# Side-chain choices in a minibinder against a DUF3304 protein

The target is a DUF3304 domain-containing protein from Burkholderiaceae: MGGQTRNLPRPSPMIHAKNDFHRTAAWIAFILECCQFPNRGALAAQFENAGIVDVCECGCNSFGLSMATPELAPGIVTSGHGYGLVFEADFRSRVEDGKTGSLEILLFANDSGHLSYVEIDYCGNAFPVPEQMDLDSMPYHVFESSRLIRT

The starting design is a 72-residue minibinder: MTPEELGEKVFQILKKATQEFGEEIKNAPAEEKIDRIQAFQKKVRAIRFAILPLEERKKVTHRLKPEFRKLR

Predicted structure:
Amino acid sequence: MGGQTRNLPRPSPMIHAKNDFHRTAAWIAFILECCQFPNRGALAAQFENAGIVDVCECGCNSFGLSMATPELAPGIVTSGHGYGLVFEADFRSRVEDGKTGSLEILLFANDSGHLSYVEIDYCGNAFPVPEQMDLDSMPYHVFESSRLIRT
Amino acid sequence: MTPEELGEKVFQILKKATQEFGEEIKNAPAEEKIDRIQAFQKKVRAIRFAILPLEERKKVTHRLKPEFRKLR
Repeated sequence: MGGQTRNLPRPSPMIHAKNDFHRTAAWIAFILECCQFPNRGALAAQFENAGIVDVCECGCNSFGLSMATPELAPGIVTSGHGYGLVFEADFRSRVEDGKTGSLEILLFANDSGHLSYVEIDYCGNAFPVPEQMDLDSMPYHVFESSRLIRT
Repeated sequence: MTPEELGEKVFQILKKATQEFGEEIKNAPAEEKIDRIQAFQKKVRAIRFAILPLEERKKVTHRLKPEFRKLR
């Protein structure tokens, strides 16, 4: 019972300003739709109210966030606990010749409690992220920090 | 020690470990390699998270990618 193949949506050429990286926008949509983050609205507010920084050029697609309007997007974890991993979702991926790999999405928050970095780890960094991935539709593993603000 | 000095030390340790792992699995069947590479990479990730602040963690991750790509 394999999962559904999920293609990352391609942004249209009408994507806004310098902070709108086409591939990063597709990852944000995937993360919001598929990772099962407990408070999806709070996570969406992080992405909507932050600038995208430090987009990796090595093919891993990881990126940072810098909160532009913190008054519009409260933190996703309690403040004062330093930088750390707050959420992870891992998906099974089919790779060449039907072999099984993993796509792992890791979300980090800064000391103020805002989302600050998204790490994307495809097959243990053995390959660049391909244009299309054959993923299960639900993660096989999810980690949620006890610090997550659940509403 | 500065975060940059720690990052370099961790990078060199993990680079050597990755190269040694590559020698260990070079003759493994192809269907086995992906699983073993993933298990190894989870250990490497855990070390980076335990030891390095964000900026050094990111740098070490990117510097290791060529070594990881040699494993396939």

The site spans target strands and neighboring loops. The strands carry an acidic patch (E88, E104, E119 and D121) alongside L106, F108 and Y117. The loops supply D54, Y83, several cysteines and the stretch from G124 to P128. The binder meets this surface mainly with helices 2 and 3.

All structures and binding outcomes here come from computation, not measurement. Each mutant is made from the running best, initially the starting design, and compared with it.

## 1. F68D

F68D, in helix 3, is predicted to diminish binding. The original phenylalanine rests against target N125, whereas the mutant cannot be placed reliably on the target. Trading a large nonpolar ring for a short, charged group plausibly removes useful packing.

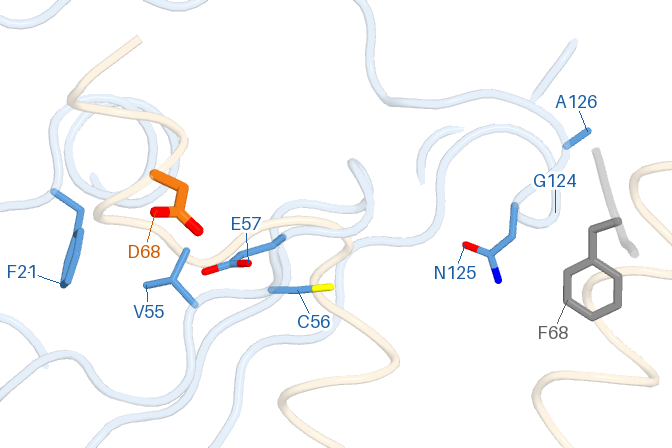
F68D is overlaid on the earlier pose, with the old side chain gray, the new one orange and target residues, including G124, N125 and A126, blue. Dashes in these pictures mark polar contacts in a single prediction; the text counts only contacts that most of the models share.

## 2. R69I

The neighboring mutation R69I underperforms in silico. Arginine hydrogen-bonds to the backbone of target C58 and lies against target A126 and P128. Isoleucine has no side-chain donor for such a bond, a possible cause of the decline, although the mutant's placement is uncertain.

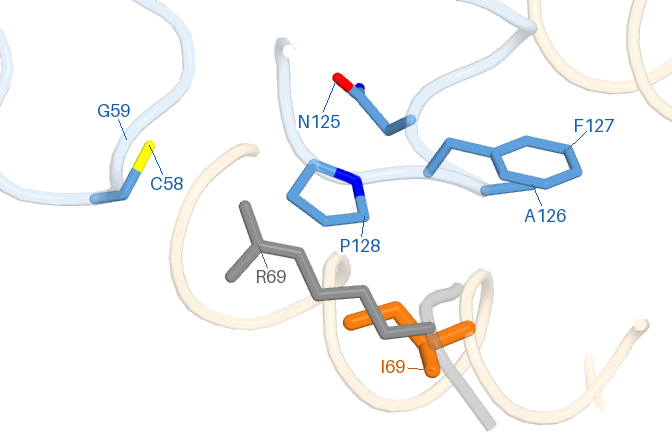
R69I is shown with target C58, A126 and P128.

## 3. F68H

F68H is predicted to be deleterious. Histidine keeps a ring where phenylalanine meets target N125, yet no dependable binding geometry emerges. A smaller, more polar ring appears to be an inadequate substitute.

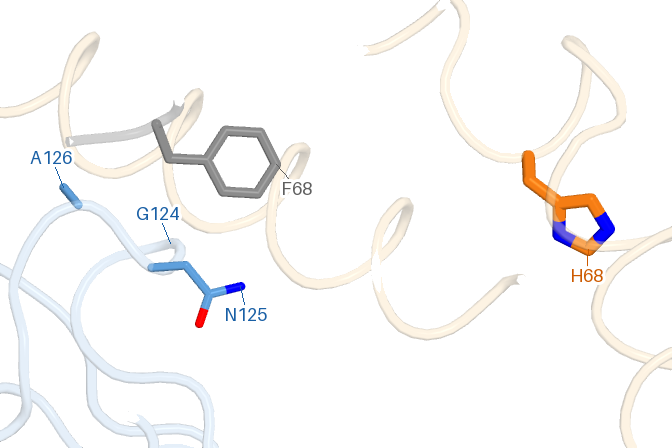
F68H is overlaid on the earlier pose beside target G124, N125 and A126.

## 4. R69F

With R69F, the modelled interaction gets weaker. The complex is too uncertain for new contacts to be read. Phenylalanine offers bulk but, like isoleucine, cannot reproduce the hydrogen bond to target C58, suggesting that these loops suit arginine's reach and polar tip.

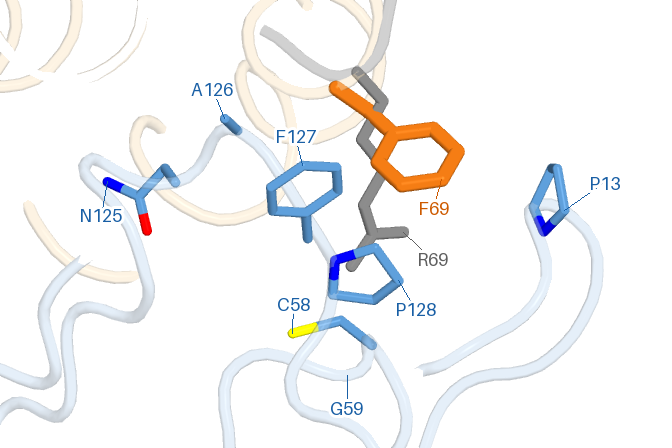
R69F appears with target C58 and N125 through P128.

## 5. K42L

In helix 2, K42L is predicted to be damaging. Lysine forms a salt bridge with target E104, which uncharged leucine cannot do. The mutant has no trustworthy pose, but losing a positive charge beside the acidic patch is a reasonable explanation.

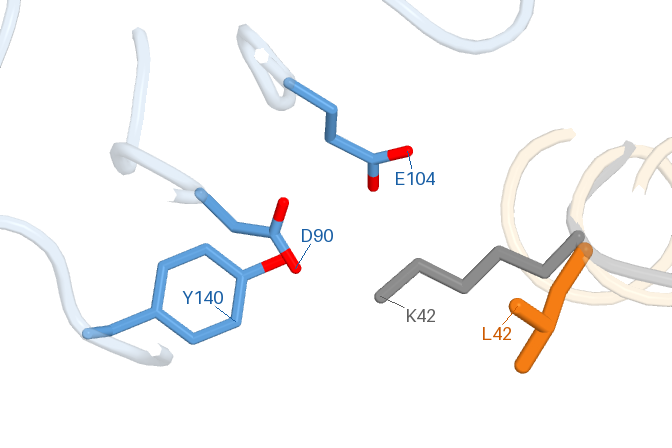
K42L is overlaid on the earlier pose near target D90, E104 and Y140.

## 6. R57Y

R57Y, in helix 3, is predicted to boost binding greatly and becomes the running best. Arginine leans on target Y83; tyrosine instead packs against target F108 and E119 and hydrogen-bonds to the latter. Its ring and hydroxyl seem well matched to a spot where aromatic and acidic residues meet.

Helix 2 may share in the benefit. Binder Q41 gains a hydrogen bond to the backbone of target G124, binder K42 a salt bridge with target E88, and binder F49 contact with target G84.

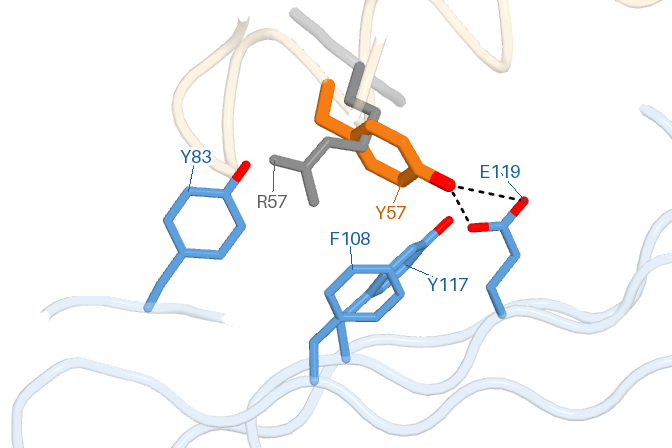
R57Y is shown among target Y83, F108, Y117 and E119.

## 7. R48H

The helix 2 mutant R48H underperforms the new running best in silico. Arginine only grazes target E119, and histidine makes no persistent contact. Binder Q41 also loses its bond to the target G124 backbone. Even a peripheral arginine may help through longer-range attraction to an acidic surface.

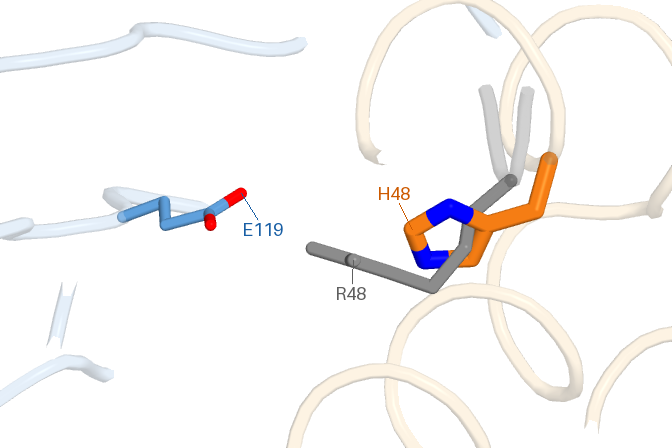
R48H appears with target E119.

## 8. E31Q

E31Q, also in helix 2, is predicted to be beneficial and is carried forward with R57Y. Glutamate has no stable partner, while glutamine hydrogen-bonds to the backbone of target T100. The two side chains are similar in size, so the gain probably comes from replacing a negative charge with an amide that can donate a hydrogen bond.

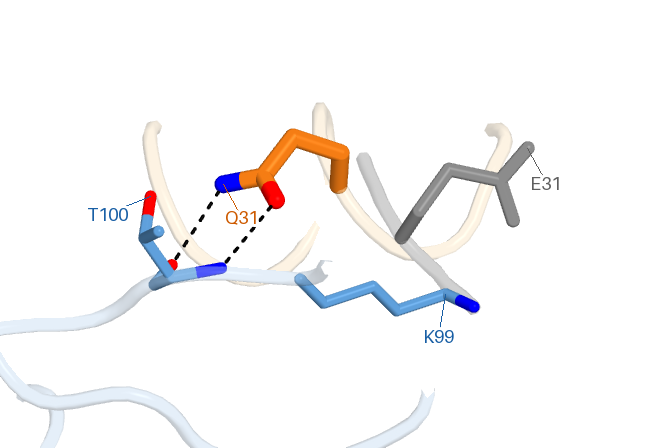
E31Q is shown beside target K99 and T100.

## 9. F68N

The modelled interaction gets much weaker with F68N. Asparagine touches target C58 in place of N125, and the whole binder shifts. Binder T18 now meets target N125, and binder I25 and K26 meet target F127. Meanwhile, binder A30 and I34 leave target K99, and the bond from Q31 to target T100 disappears. A small polar residue seems unable to hold the original arrangement, and the fresh contacts do not compensate.

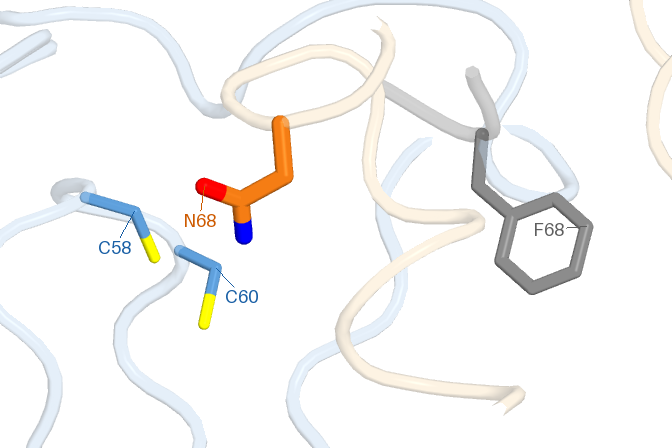
F68N is shown near target C58 and C60, with the old binder overlaid on the new pose.

## 10. I37V

I37V, in helix 2, is predicted to be neutral and is not retained. Isoleucine touches target G124 and A126, while the shorter valine reaches only G124. Binder Q38 exchanges its contacts with target G101, C123 and the S102 backbone for hydrogen bonds to target S102, E104 and Y140. These gains and losses may roughly cancel.

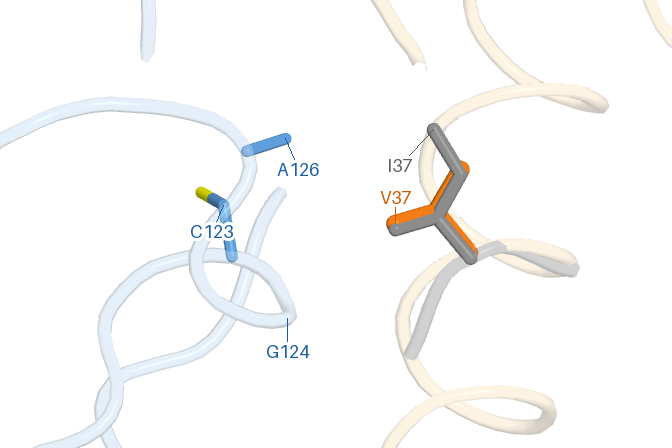
I37V appears with target C123, G124 and A126.

## 11. K58R

In helix 3, K58R is predicted to be tolerated, leaving the running best unchanged. Arginine preserves lysine's salt bridge with target D54 and its packing against target Y117. Added contacts from binder L54 to target Y83 and F108 bring no evident advantage. Either long, positive side chain appears to serve.

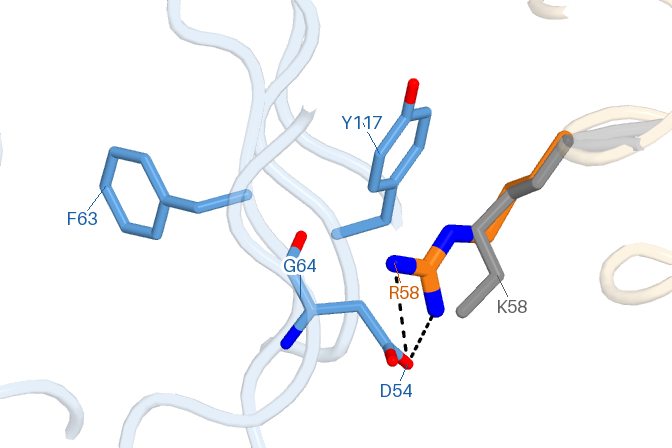
K58R is shown with target D54, F63, G64 and Y117.

## 12. Q41H

Q41H, in helix 2, performs about as well as the running best in silico and is not carried forward. Glutamine hydrogen-bonds to target N125 and the G124 backbone. Histidine still packs against both but bonds to target D121. Despite further contact changes at binder I37, R69 and R72, one polar arrangement seems as good as the other.

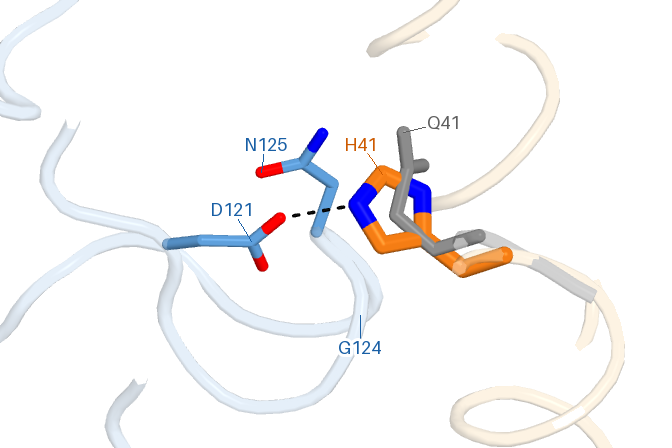
Q41H appears beside target D121, G124 and N125.

## 13. K58F

K58F is predicted to diminish binding. Phenylalanine touches target D54 and Y117 but cannot form lysine's salt bridge. Among other changes, binder R45 loses its bridge to target E88. Set beside K58R, this suggests that packing alone cannot replace the charge at position 58.

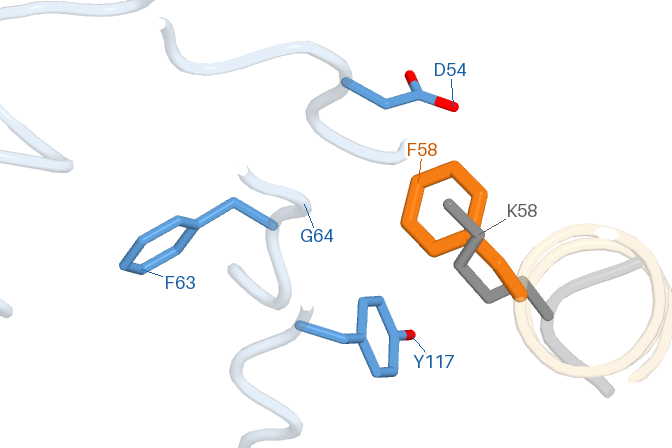
K58F is shown with target D54, F63, G64 and Y117.

## 14. F68M

With F68M, the modelled interaction gets stronger, and the mutation joins the running best. Methionine rests on target N125, as phenylalanine does. Binder I34 gains contact with target F127 and binder R69 with target A126, while binder I37 leaves target G124. Binder Q41 switches its hydrogen bonding to target D121.

Given the aspartate, histidine and asparagine results, this position appears to prefer a sizeable nonpolar side chain. The unchanged direct contact does not explain methionine's advantage, though its flexibility may let other residues settle.

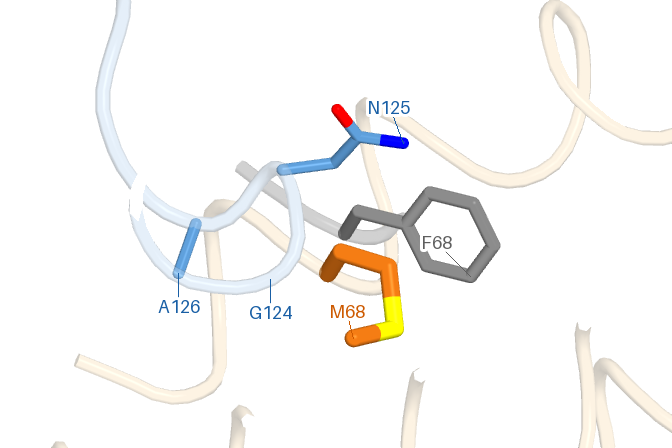
F68M appears with target G124, N125 and A126.

## 15. L54Y

L54Y, in helix 3, is predicted to be deleterious. Tyrosine keeps leucine's packing against target Y83 and Y117 and adds a hydrogen bond to the target S116 backbone. However, the backbones of binder F49 and L52 lose their bonds to target Y83, and F49 trades target L85 for Y83 and G84. The larger ring may cost its neighbors more than its own bond contributes.

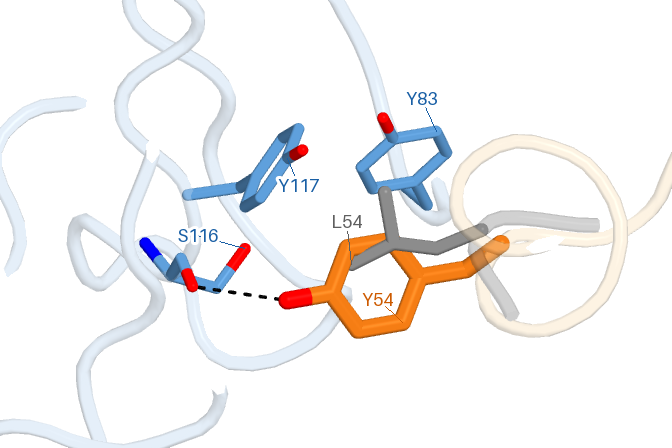
L54Y is shown among target Y83, S116 and Y117.

## 16. K58N

K58N underperforms by a wide margin in silico. Asparagine still touches target Y117, but the salt bridge with target D54 is gone. Binder L54 also leaves target Y117, and the binder F49 backbone loses its bond to target Y83. Separating binder E55 from the like-charged target D54 does not rescue the mutant. Asparagine lacks both lysine's charge and its length, which may explain the size of the drop.

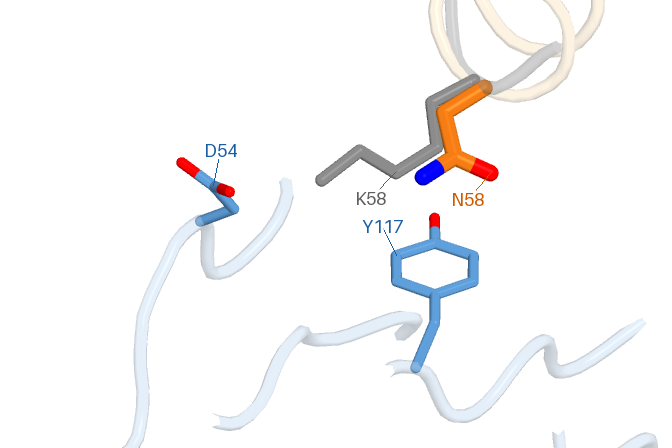
K58N appears beside target D54 and Y117.

## What the target wants from a binder

The overall best design carries E31Q/R57Y/F68M: MTPEELGEKVFQILKKATQEFGEEIKNAPAQEKIDRIQAFQKKVRAIRFAILPLEEYKKVTHRLKPEMRKLR

It far outperforms the starting design in silico, and its interface is predicted with confidence.

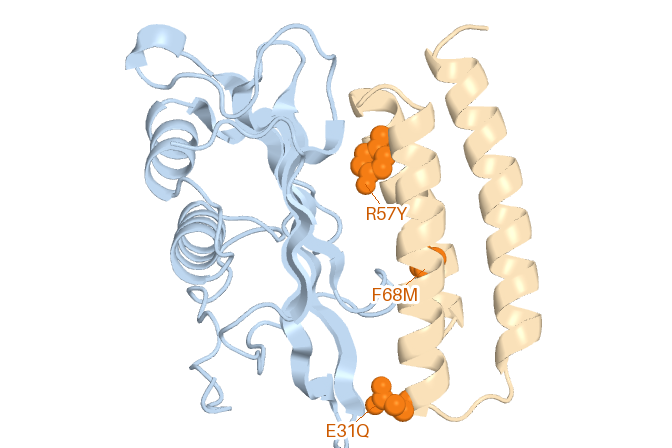
The final complex shows the target in pale blue and the binder in pale orange, with the E31Q/R57Y/F68M side chains as orange spheres.

Along binder helix 2, the predictions favor positive charge facing the acidic strands. Binder K42 pairs with target E88, D90 and E104, and binder R45, which no mutant tests, with target E88, E104 and D121. Arginine is preferred to histidine at 48, and glutamine at 31 supplies a bond to the target backbone. Position 37 accepts isoleucine or valine, and 41 glutamine or histidine.

Along helix 3, they favor leucine at 54, tyrosine at 57 against target F108 and E119, and lysine or arginine at 58 opposite target D54. The target loop around N125 is best served by methionine at binder position 68 and arginine at 69.

The predictions argue against removing the positive charges at 42, 48, 58 and 69, placing polar or acidic residues at 68, and enlarging position 54 to tyrosine.